# Fitting a minibinder to an SMI1/KNR4 family protein

A surface that mixes oily side chains with acidic ones poses a double problem: a binder has to cover the nonpolar groups without cutting the neighboring carboxylates off from water or polar partners. The site considered here, on an SMI1/KNR4 family protein from Bacillaceae, is such a surface, and the binder is an 80-residue minibinder.

Target sequence: MSFNEIEEKLKDFEIEIFSEKDHVKEEIEEIEKKYKIKLPDDYKQFLLKYGASMICDDDVFYKSLEQDTWSEDEFQVVEFFYGLEETELDLDIQDKIDSYSERFPEGIIPIASSPFGNEICLQAKGDNIGKIYFWDHEYRKSEGDFFLVANTFTDFIKSLVKKL

Starting binder sequence: SRRERRREARRIVAEFAERNRDRVESADVRMGEDDLVISLRMRDSGRTVEFRVPLRFFDRGSPERIHRSILLAALIADAR

This is the structural model for those sequences.
């Protein structure tokens, strides 16, 4: 049901998918077991169909619930969504989880890139499973910090708008 | 090396400006110790936007990914 809302929203935009292989639910289940996390159903369905992709429109922004250091009006962009396979653009979600394993709190995983090495993240463990955060790797000069973007992945996607 | 990384970053920004002349009139770069400041004159708005980029960012991306990041950061800055 909420995945239908995601697909309806994405019809507003031109999406390029870089994935060349078909993926199955079992692959995500293996990731959940490997990292001891639980992914919400709406994001799992997105990952299977739209993983390793970008919004080609360059005037599309999402609106965050909390203000981050990059925007005074809470608008930001998605660079690339991560997926389930190695790509030329380096979008394999497992590689990203591994690269941040010592920097992120347990159970927070990167799900999409933001410009210049910042990350859009999802809470996959604990009481707040499904919440979406922006991670600024340079906040407070040398350490990253997390800013609440949305309460669910569906809400995050539905917040995407074209700005003039 | 740090010097080599700085030369590469300058080259990538110059290439970005050339490939994006339809949106960017000119680009300038000021080097810092571990970062650089990119200054772009935007064609549509006529404004100059500036943003800081960590130098290490230029080490690991394809040129296409780096150019897209620069463009998106510029558009965010210009939306102000």
């Amino acid at each position: 049901m909420s995945f239908n809302e995601i697909e309806e929203k994405l019809k507003d935009f031109e999406i390029e998918i870089f994935s060349e292989k078909d993926h199955v639910k079992e692959e995500i289940e293996e990731i959940e077991k490997k990292y001891k996390i639980k992914l919400p159903d709406d994001y799992k369905q997105f990952l299977l169909k739209y993983g390793a992709s970008m919004i080609c429109d360059d005037d599309v922004f999402y609106k965050s619930l909390e203000q981050d250091t990059w925007s005074e009006d809470e608008f930001q962009v998605v660079e690339f969504f991560y997926g389930l396979e190695e790509t030329e653009l380096d979008l394999d979600i497992q590689d990203k989880i591994d690269s941040y394993s010592e920097r992120f709190p347990e159970g927070i995983i990167p799900i999409a890139s933001s410009p210049f090495g910042n990350e859009i993240c999802l809470q996959a463990k604990g009481d707040n499973i499904g919440k979406i955060y922006f991670w600024d790797h340079e906040y407070r000069k040398s350490e990253g910090d997390f800013f609440l973007v949305a309460n669910t992945f569906t809400d995050f996607i539905k917040s995407l708008v074209k700005k003039l | 090396s740090r010097r080599e990384r700085r030369r590469e970053a300058r080259r990538i920004v110059a290439e970005f400006a050339e490939r994006n002349r339809d949106r960017v009139e000119s680009a300038d770069v000021r080097m810092g110790e571990d970062d650089l400041v990119i200054s772009l004159r935007m064609r549509d708005s006529g404004r100059t936007v500036e943003f800081r980029v960590p130098l290490r960012f230029f080490d690991r991306g394809s040129p296409e990914r780096i150019h897209r990041s620069i463009l998106l950061a510029a558009l965010i800055a210009d939306a102000r």

The binder's third helix supplies most of the starting interface. Its Arg65, Arg68 and Ser69 make polar contacts around target Glu79, while its Leu72 and Ile76 rest on target Val77. Side chains from the third strand and the second and third helices gather around target Phe116, and binder Arg23 pairs with target Asp58.

All structures and binding outcomes below are computational estimates, with no measurement behind them. Each design is built from, and compared with, the best one so far, called the incumbent.

## 1. Leu72 to Lys

Replacing Leu72 with Lys in the binder's third helix has a negative predicted effect. Leucine lies against target Val77, Glu79 and Pro115, whereas the variant cannot be placed reliably. Despite the nearby acid, the position seems to favor nonpolar packing over a charge. The starting design remains the incumbent.

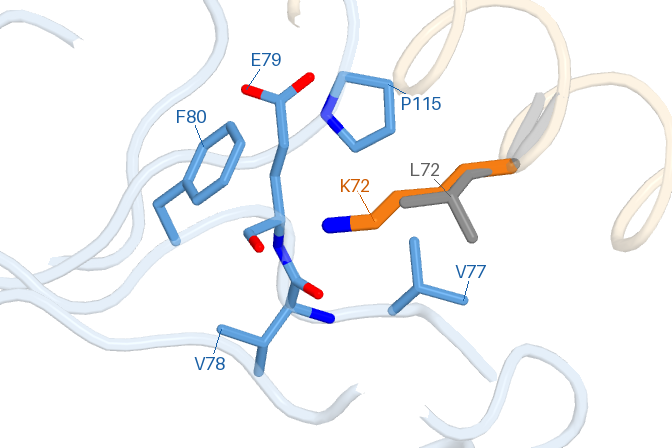
Leu72 to Lys is laid onto the earlier pose, with the old side chain gray, the new one orange, and target residues including Val77, Glu79 and Pro115 blue. Dashes in these pictures mark polar contacts in a single prediction; a bond that most other predictions lack is treated as absent in the text.

## 2. Ser69 to Asp and Leu72 to Ala

For Ser69 to Asp with Leu72 to Ala, both in the third helix, the predicted effect is negative. No dependable pose emerges. Aspartate may repel target Glu79, to which serine hydrogen-bonds, and alanine may be too short to reach target Val77, but their costs cannot be separated.

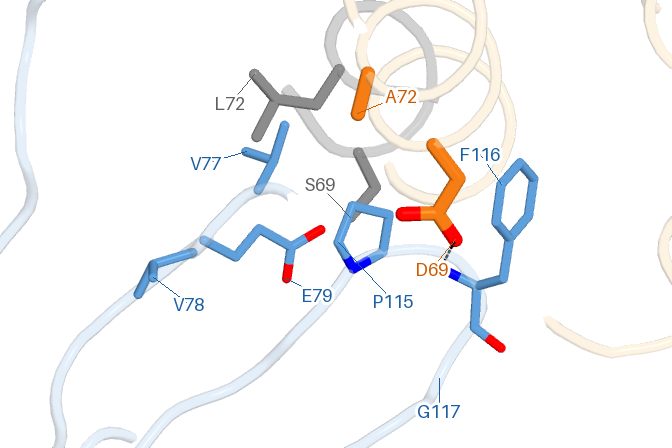
Ser69 to Asp and Leu72 to Ala appear with target Val77, Glu79, Pro115 and Phe116.

## 3. Arg68 to Gln

The predicted effect of Arg68 to Gln is negative. This third-helix arginine lies along target Met54 and Phe80 and hydrogen-bonds to the backbone of target Ile55 and Glu79. The variant's placement is uncertain, but the shorter, uncharged glutamine probably cannot do both jobs.

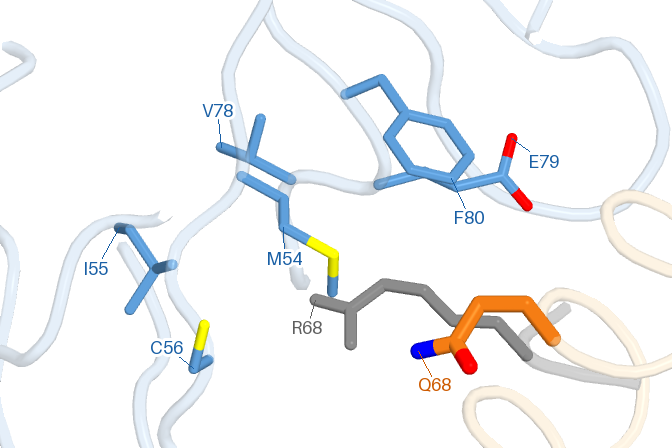
Arg68 to Gln is shown with target Met54, Ile55, Glu79 and Phe80.

## 4. Phe51 to Ile and Pro54 to His

Two third-strand replacements, Phe51 to Ile and Pro54 to His, together give a negative predicted effect. In the incumbent, Phe51 meets target Phe116, and Pro54 only grazes target His137 and Glu138. The variant has no trustworthy pose. Losing either an aromatic contact or proline's backbone restraint could be responsible.

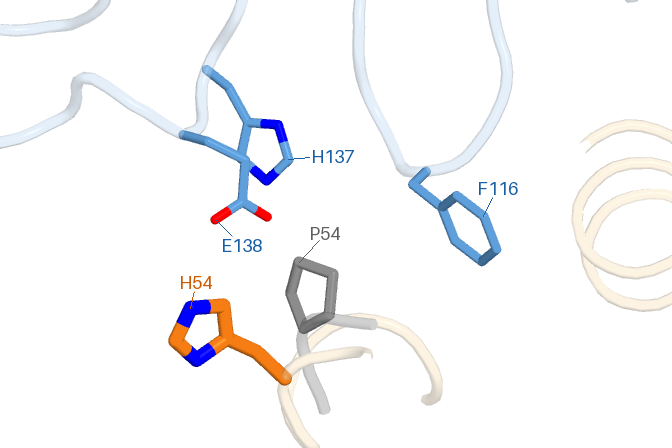
Pro54 to His is drawn beside target Phe116, His137 and Glu138.

## 5. Ile76 to Ala

Shortening Ile76 to Ala in the third helix has a positive predicted effect. Isoleucine touches target Val77, while alanine sits against target Phe61 and Phe75. Nearby, binder Leu72 gains contact with target Asp58, binder Leu75 with target Phe61, and binder Ala79 with target Phe75. The small methyl group plausibly lets this end of the helix settle against the aromatic rings.

In exchange, binder Leu72 leaves target Pro115, and binder Arg65 loses both its salt bridge to target Glu79 and its proximity to the like-charged target Lys96. This design becomes the incumbent, carrying Ala76 forward.

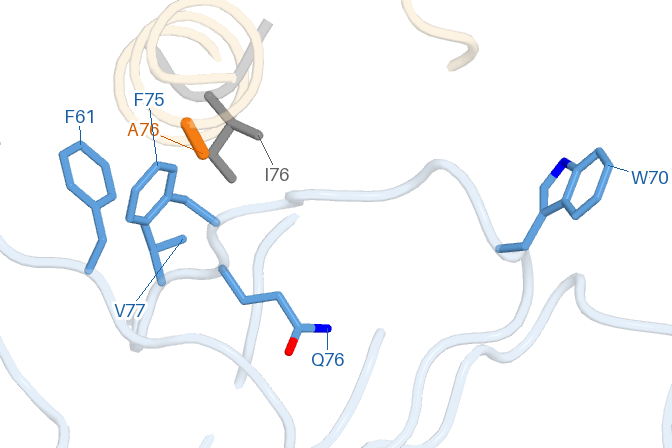
Ile76 to Ala is shown with target Phe61, Phe75 and Val77.

## 6. Ser69 to Asn

With Ser69 changed to Asn, the predicted effect is negative. Serine hydrogen-bonds to target Glu79 and touches target Phe116, and the variant yields no reliable arrangement. Asparagine can also donate hydrogen bonds, so the contacts do not explain the result in this background.

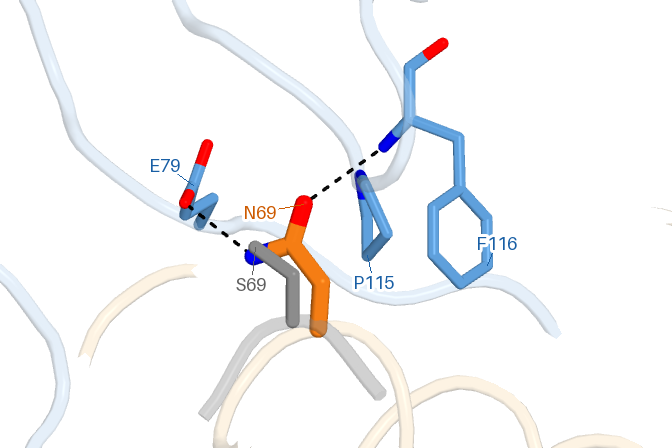
Ser69 to Asn appears with target Glu79, Pro115 and Phe116.

## 7. Leu72 to Met

Exchanging Leu72 for Met produces a negative predicted effect. Methionine keeps the contact with target Val77 but drops that with target Asp58. Binder Arg65 regains its bridge to target Glu79 and binder Ser69 touches target Pro115 again, without making up the difference. Branched leucine may fill this space better than a flexible, unbranched chain.

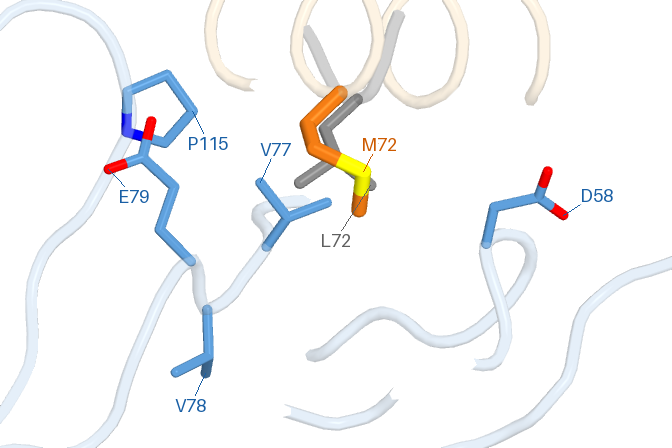
Leu72 to Met is drawn with target Asp58, Val77, Glu79 and Pro115.

## 8. Arg56 to Lys and Phe57 to Trp

Arg56 to Lys and Phe57 to Trp, in the second helix, have a roughly neutral predicted effect. Lysine gives up arginine's hydrogen bond to target His137 and salt bridge to target Glu138, while tryptophan stays against target Phe116. Either those polar contacts matter little or the larger ring offsets their loss. Neither replacement is kept.

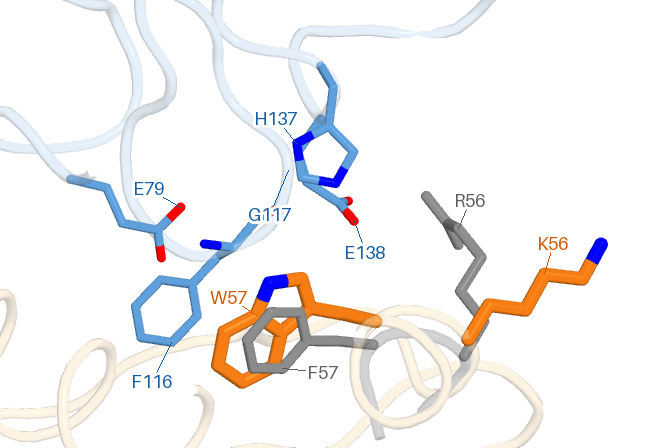
Arg56 to Lys and Phe57 to Trp are shown with target Phe116, His137 and Glu138.

## 9. Phe57 to Ile and Arg80 to Trp

Combining Phe57 to Ile with Arg80 to Trp makes the predicted effect strongly negative. Binder Phe57 ordinarily touches target Phe116, and the terminal Arg80 lies against target Glu74. No credible pose is found. Removing a ring from the first position or a positive charge from beside the acid might each hurt.

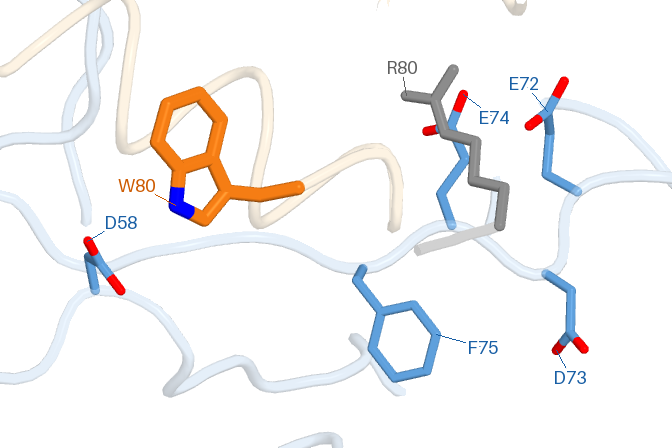
Arg80 to Trp is laid onto the earlier pose near target Asp73, Glu74 and Phe75.

## 10. Phe16 to Met and Ser69 to Asn

The predicted effect of Phe16 to Met with Ser69 to Asn is strongly negative. Without a reliable pose, the fate of Ser69's contacts with target Glu79 and Phe116 is unknown. Binder Phe16, in the first helix, has no persistent target contact, so any added cost from methionine may arise within the binder's own fold.

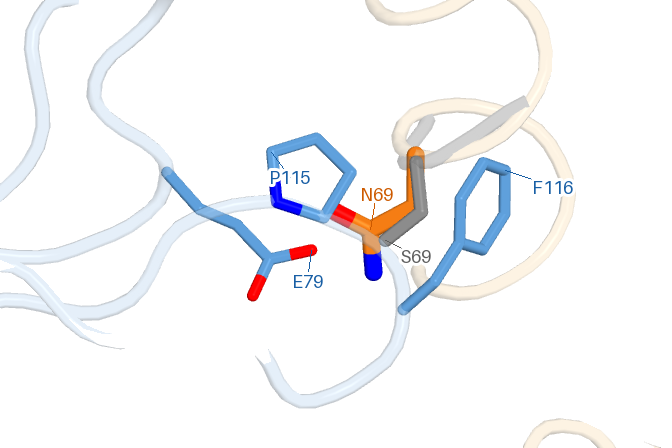
Ser69 to Asn is overlaid on the earlier pose with target Glu79, Pro115 and Phe116.

## 11. Arg23 to Lys and Leu72 to Lys

Changing both the loop residue Arg23 and the helical Leu72 to Lys has a negative predicted effect. Lys23 loses the salt bridge to target Asp58. Lys72 still touches target Val77 and hydrogen-bonds to the backbone of target Ile55 and Asp57, but the binder shifts.

Binder Arg56 loses its bridge to target Glu138, binder Arg68 its bond to target Ile55, and binder Leu75 its contact with target Phe61. Binder Ala73 reaches target Pro115, and binder Arg65 pairs with target Glu79 while nearing target Lys96. The new contacts apparently fail to repay those displaced.

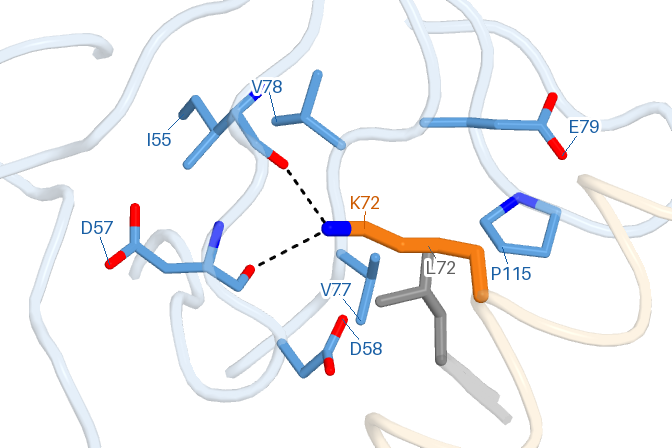
Leu72 to Lys appears with target Ile55, Asp57, Asp58 and Val77.

## 12. Asp35 to His

In the binder's second strand, Asp35 to His carries a negative predicted effect. Neither residue steadily touches the target. Elsewhere, binder Arg65 gains a bridge to target Glu79 and binder Ser69 meets target Pro115, so the contacts leave the result unexplained.

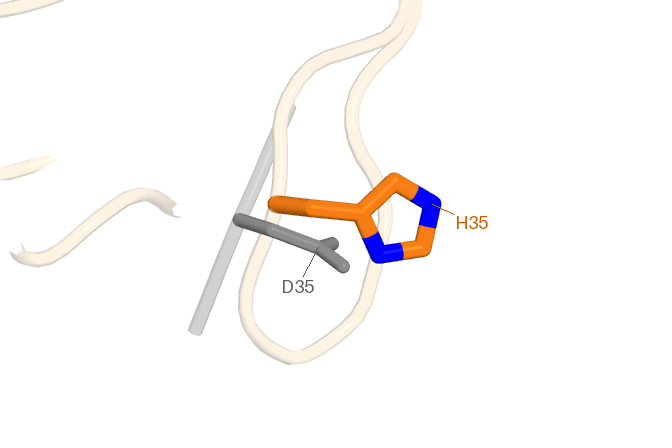
Asp35 to His is shown with no target residue close enough to draw.

## 13. Ala73 to Val

For Ala73 to Val in the third helix, the predicted effect is strongly positive. Alanine touches only target Phe116, whereas valine spans target Pro115 as well. Its extra methyl groups probably fill space beside these rings and bury more nonpolar surface. The design becomes the incumbent, holding Val73 and Ala76.

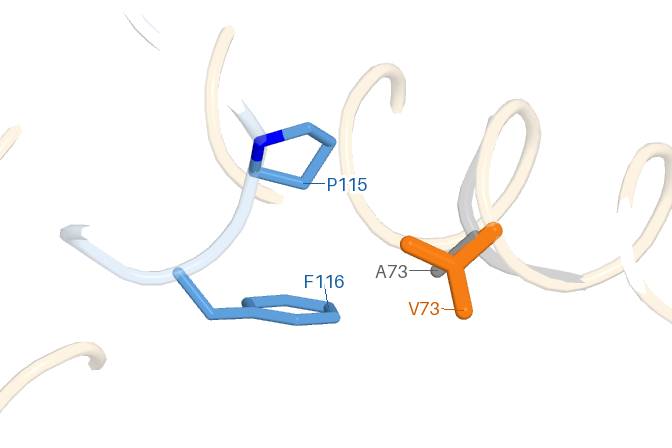
Ala73 to Val is drawn with target Pro115 and Phe116.

## 14. Leu72 to Lys

On the new incumbent, Leu72 to Lys has a strongly negative predicted effect. Leucine rests against target Asp58 and Val77, and the lysine variant has no convincing placement. Added packing next door does not appear to relax this position's preference for leucine.

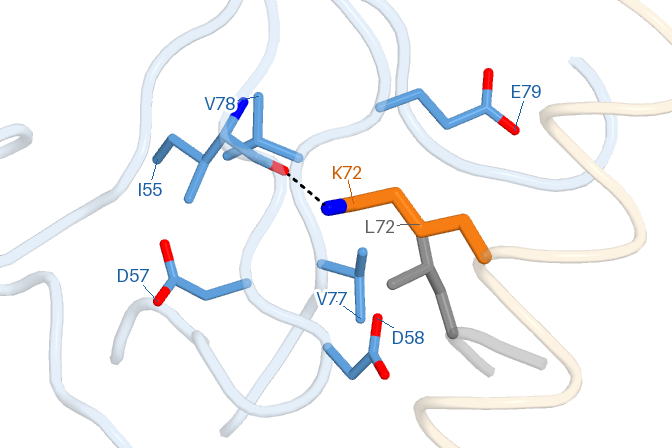
Leu72 to Lys is shown among target Asp58, Val77 and Glu79.

## 15. Arg23 to Lys

Made alone, Arg23 to Lys gives a strongly negative predicted effect. Arginine forms a salt bridge with target Asp58, while the lysine variant cannot be positioned with confidence. Since both are cations, arginine's longer reach and forked hydrogen-bonding group probably matter beyond charge alone.

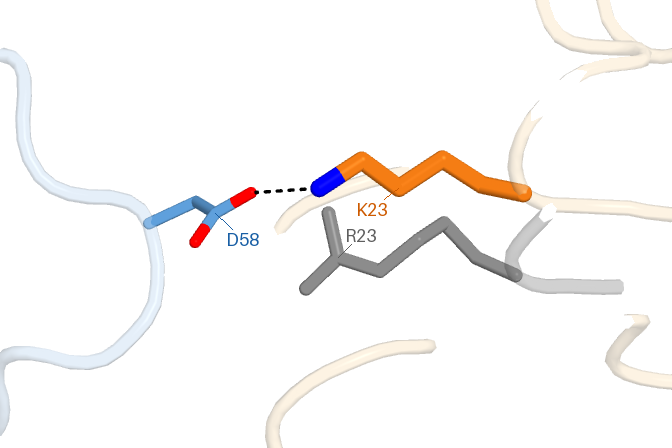
Arg23 to Lys appears beside target Asp58.

## 16. Ala76 to Glu

When Ala76 becomes Glu, the predicted effect is strongly negative. Alanine nestles against target Phe61 and Phe75, and the variant lacks a dependable pose. Glutamate likely brings both unwanted bulk and a charge that is costly to bury against aromatic rings.

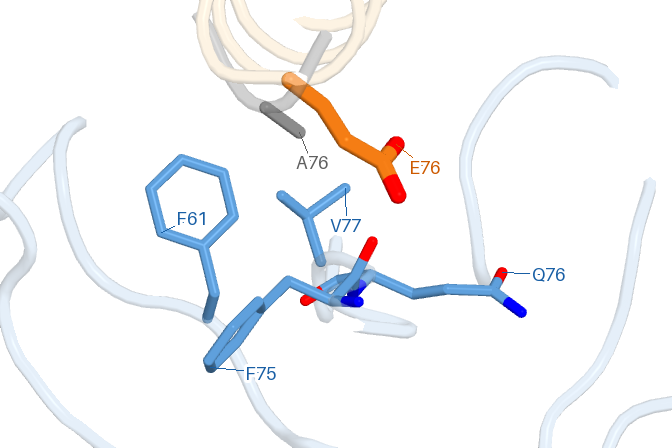
Ala76 to Glu is drawn with target Phe61, Phe75 and Val77.

## 17. Val53 to Ser

The third-strand replacement Val53 to Ser has a negative predicted effect. Serine still touches target Phe116, but binder Ser69 loses its contact with that ring. A small polar side chain probably covers the aromatic surface less well than valine.

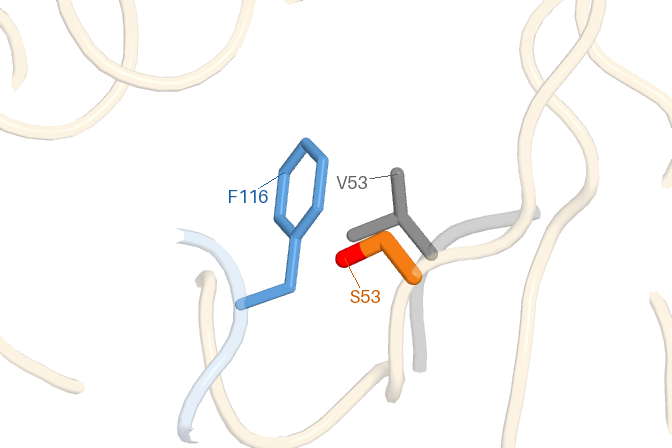
Val53 to Ser is shown next to target Phe116.

## 18. Phe57 to Pro and Ser69 to Asn

Together, Phe57 to Pro and Ser69 to Asn have a positive predicted effect. Proline maintains contact with target Phe116. Asparagine preserves serine's hydrogen bond to target Glu79 and its packing against target Pro115 and Phe116, and adds a hydrogen bond to the latter's backbone. Binder Leu72 regains target Pro115, although binder Phe51 and Ile70 leave target Phe116 and binder Arg56 loses its bridge to target Glu138.

The backbone bond may help, but Asn69 fares poorly in designs 6 and 10. It may need Pro57 or Val73 to position it, or proline may supply the gain itself. Both replacements enter the incumbent.

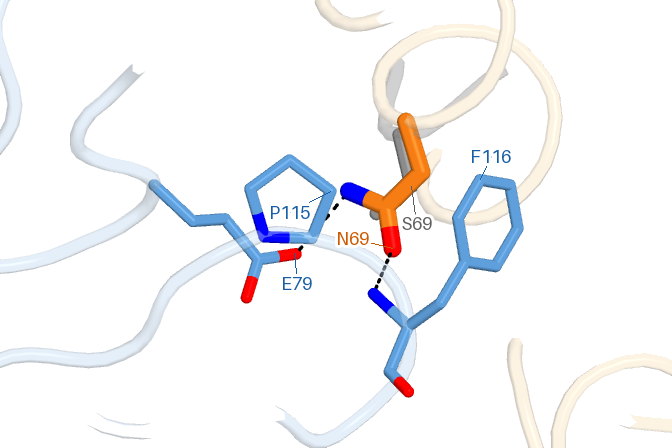
Ser69 to Asn is drawn among target Glu79, Pro115 and Phe116.

## The resulting binder

Design 18 is the best overall, combining Phe57 to Pro, Ser69 to Asn, Ala73 to Val and Ile76 to Ala. Relative to the start, the predicted effect is strongly positive, and the interface is modelled with confidence.

Final binder sequence: SRRERRREARRIVAEFAERNRDRVESADVRMGEDDLVISLRMRDSGRTVEFRVPLRPFDRGSPERIHRNILLVALAADAR

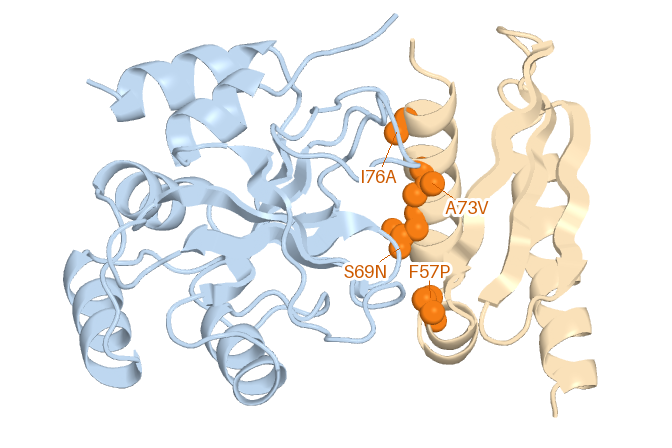
The final complex shows the target in pale blue and the binder in pale orange, with side chains that differ from the start as orange spheres.

## What this target wants from a binder

The predictions favor a third helix whose nonpolar side chains are sized to their positions: leucine at 72 against target Asp58, Val77 and Pro115, valine at 73 over target Pro115 and Phe116, and a small alanine at 76 against target Phe61 and Phe75, flanked by binder Leu75 and Ala79. They also favor nonpolar cover for target Phe116 from binder Val53, while position 57 need not be aromatic in the final combination.

Among polar groups, the predictions favor arginine at binder position 23 for target Asp58 and at 68 for the backbone of target Ile55. Binder position 69 suits a neutral hydrogen-bond donor to target Glu79, with asparagine favored only in the design that also has Pro57 and Val73.

They disfavor lysine or methionine at binder position 72, bulk or negative charge at 76, serine at 53, lysine at 23, glutamine at 68 and, for unclear reasons, histidine at 35. An extra salt bridge is a poor guide by itself, since binder Arg65 regains target Glu79 in several designs with negative predicted effects. On this acidic site, the clearest predicted gains come from adjusting nonpolar fit while keeping binder Arg23 and Arg68 in place.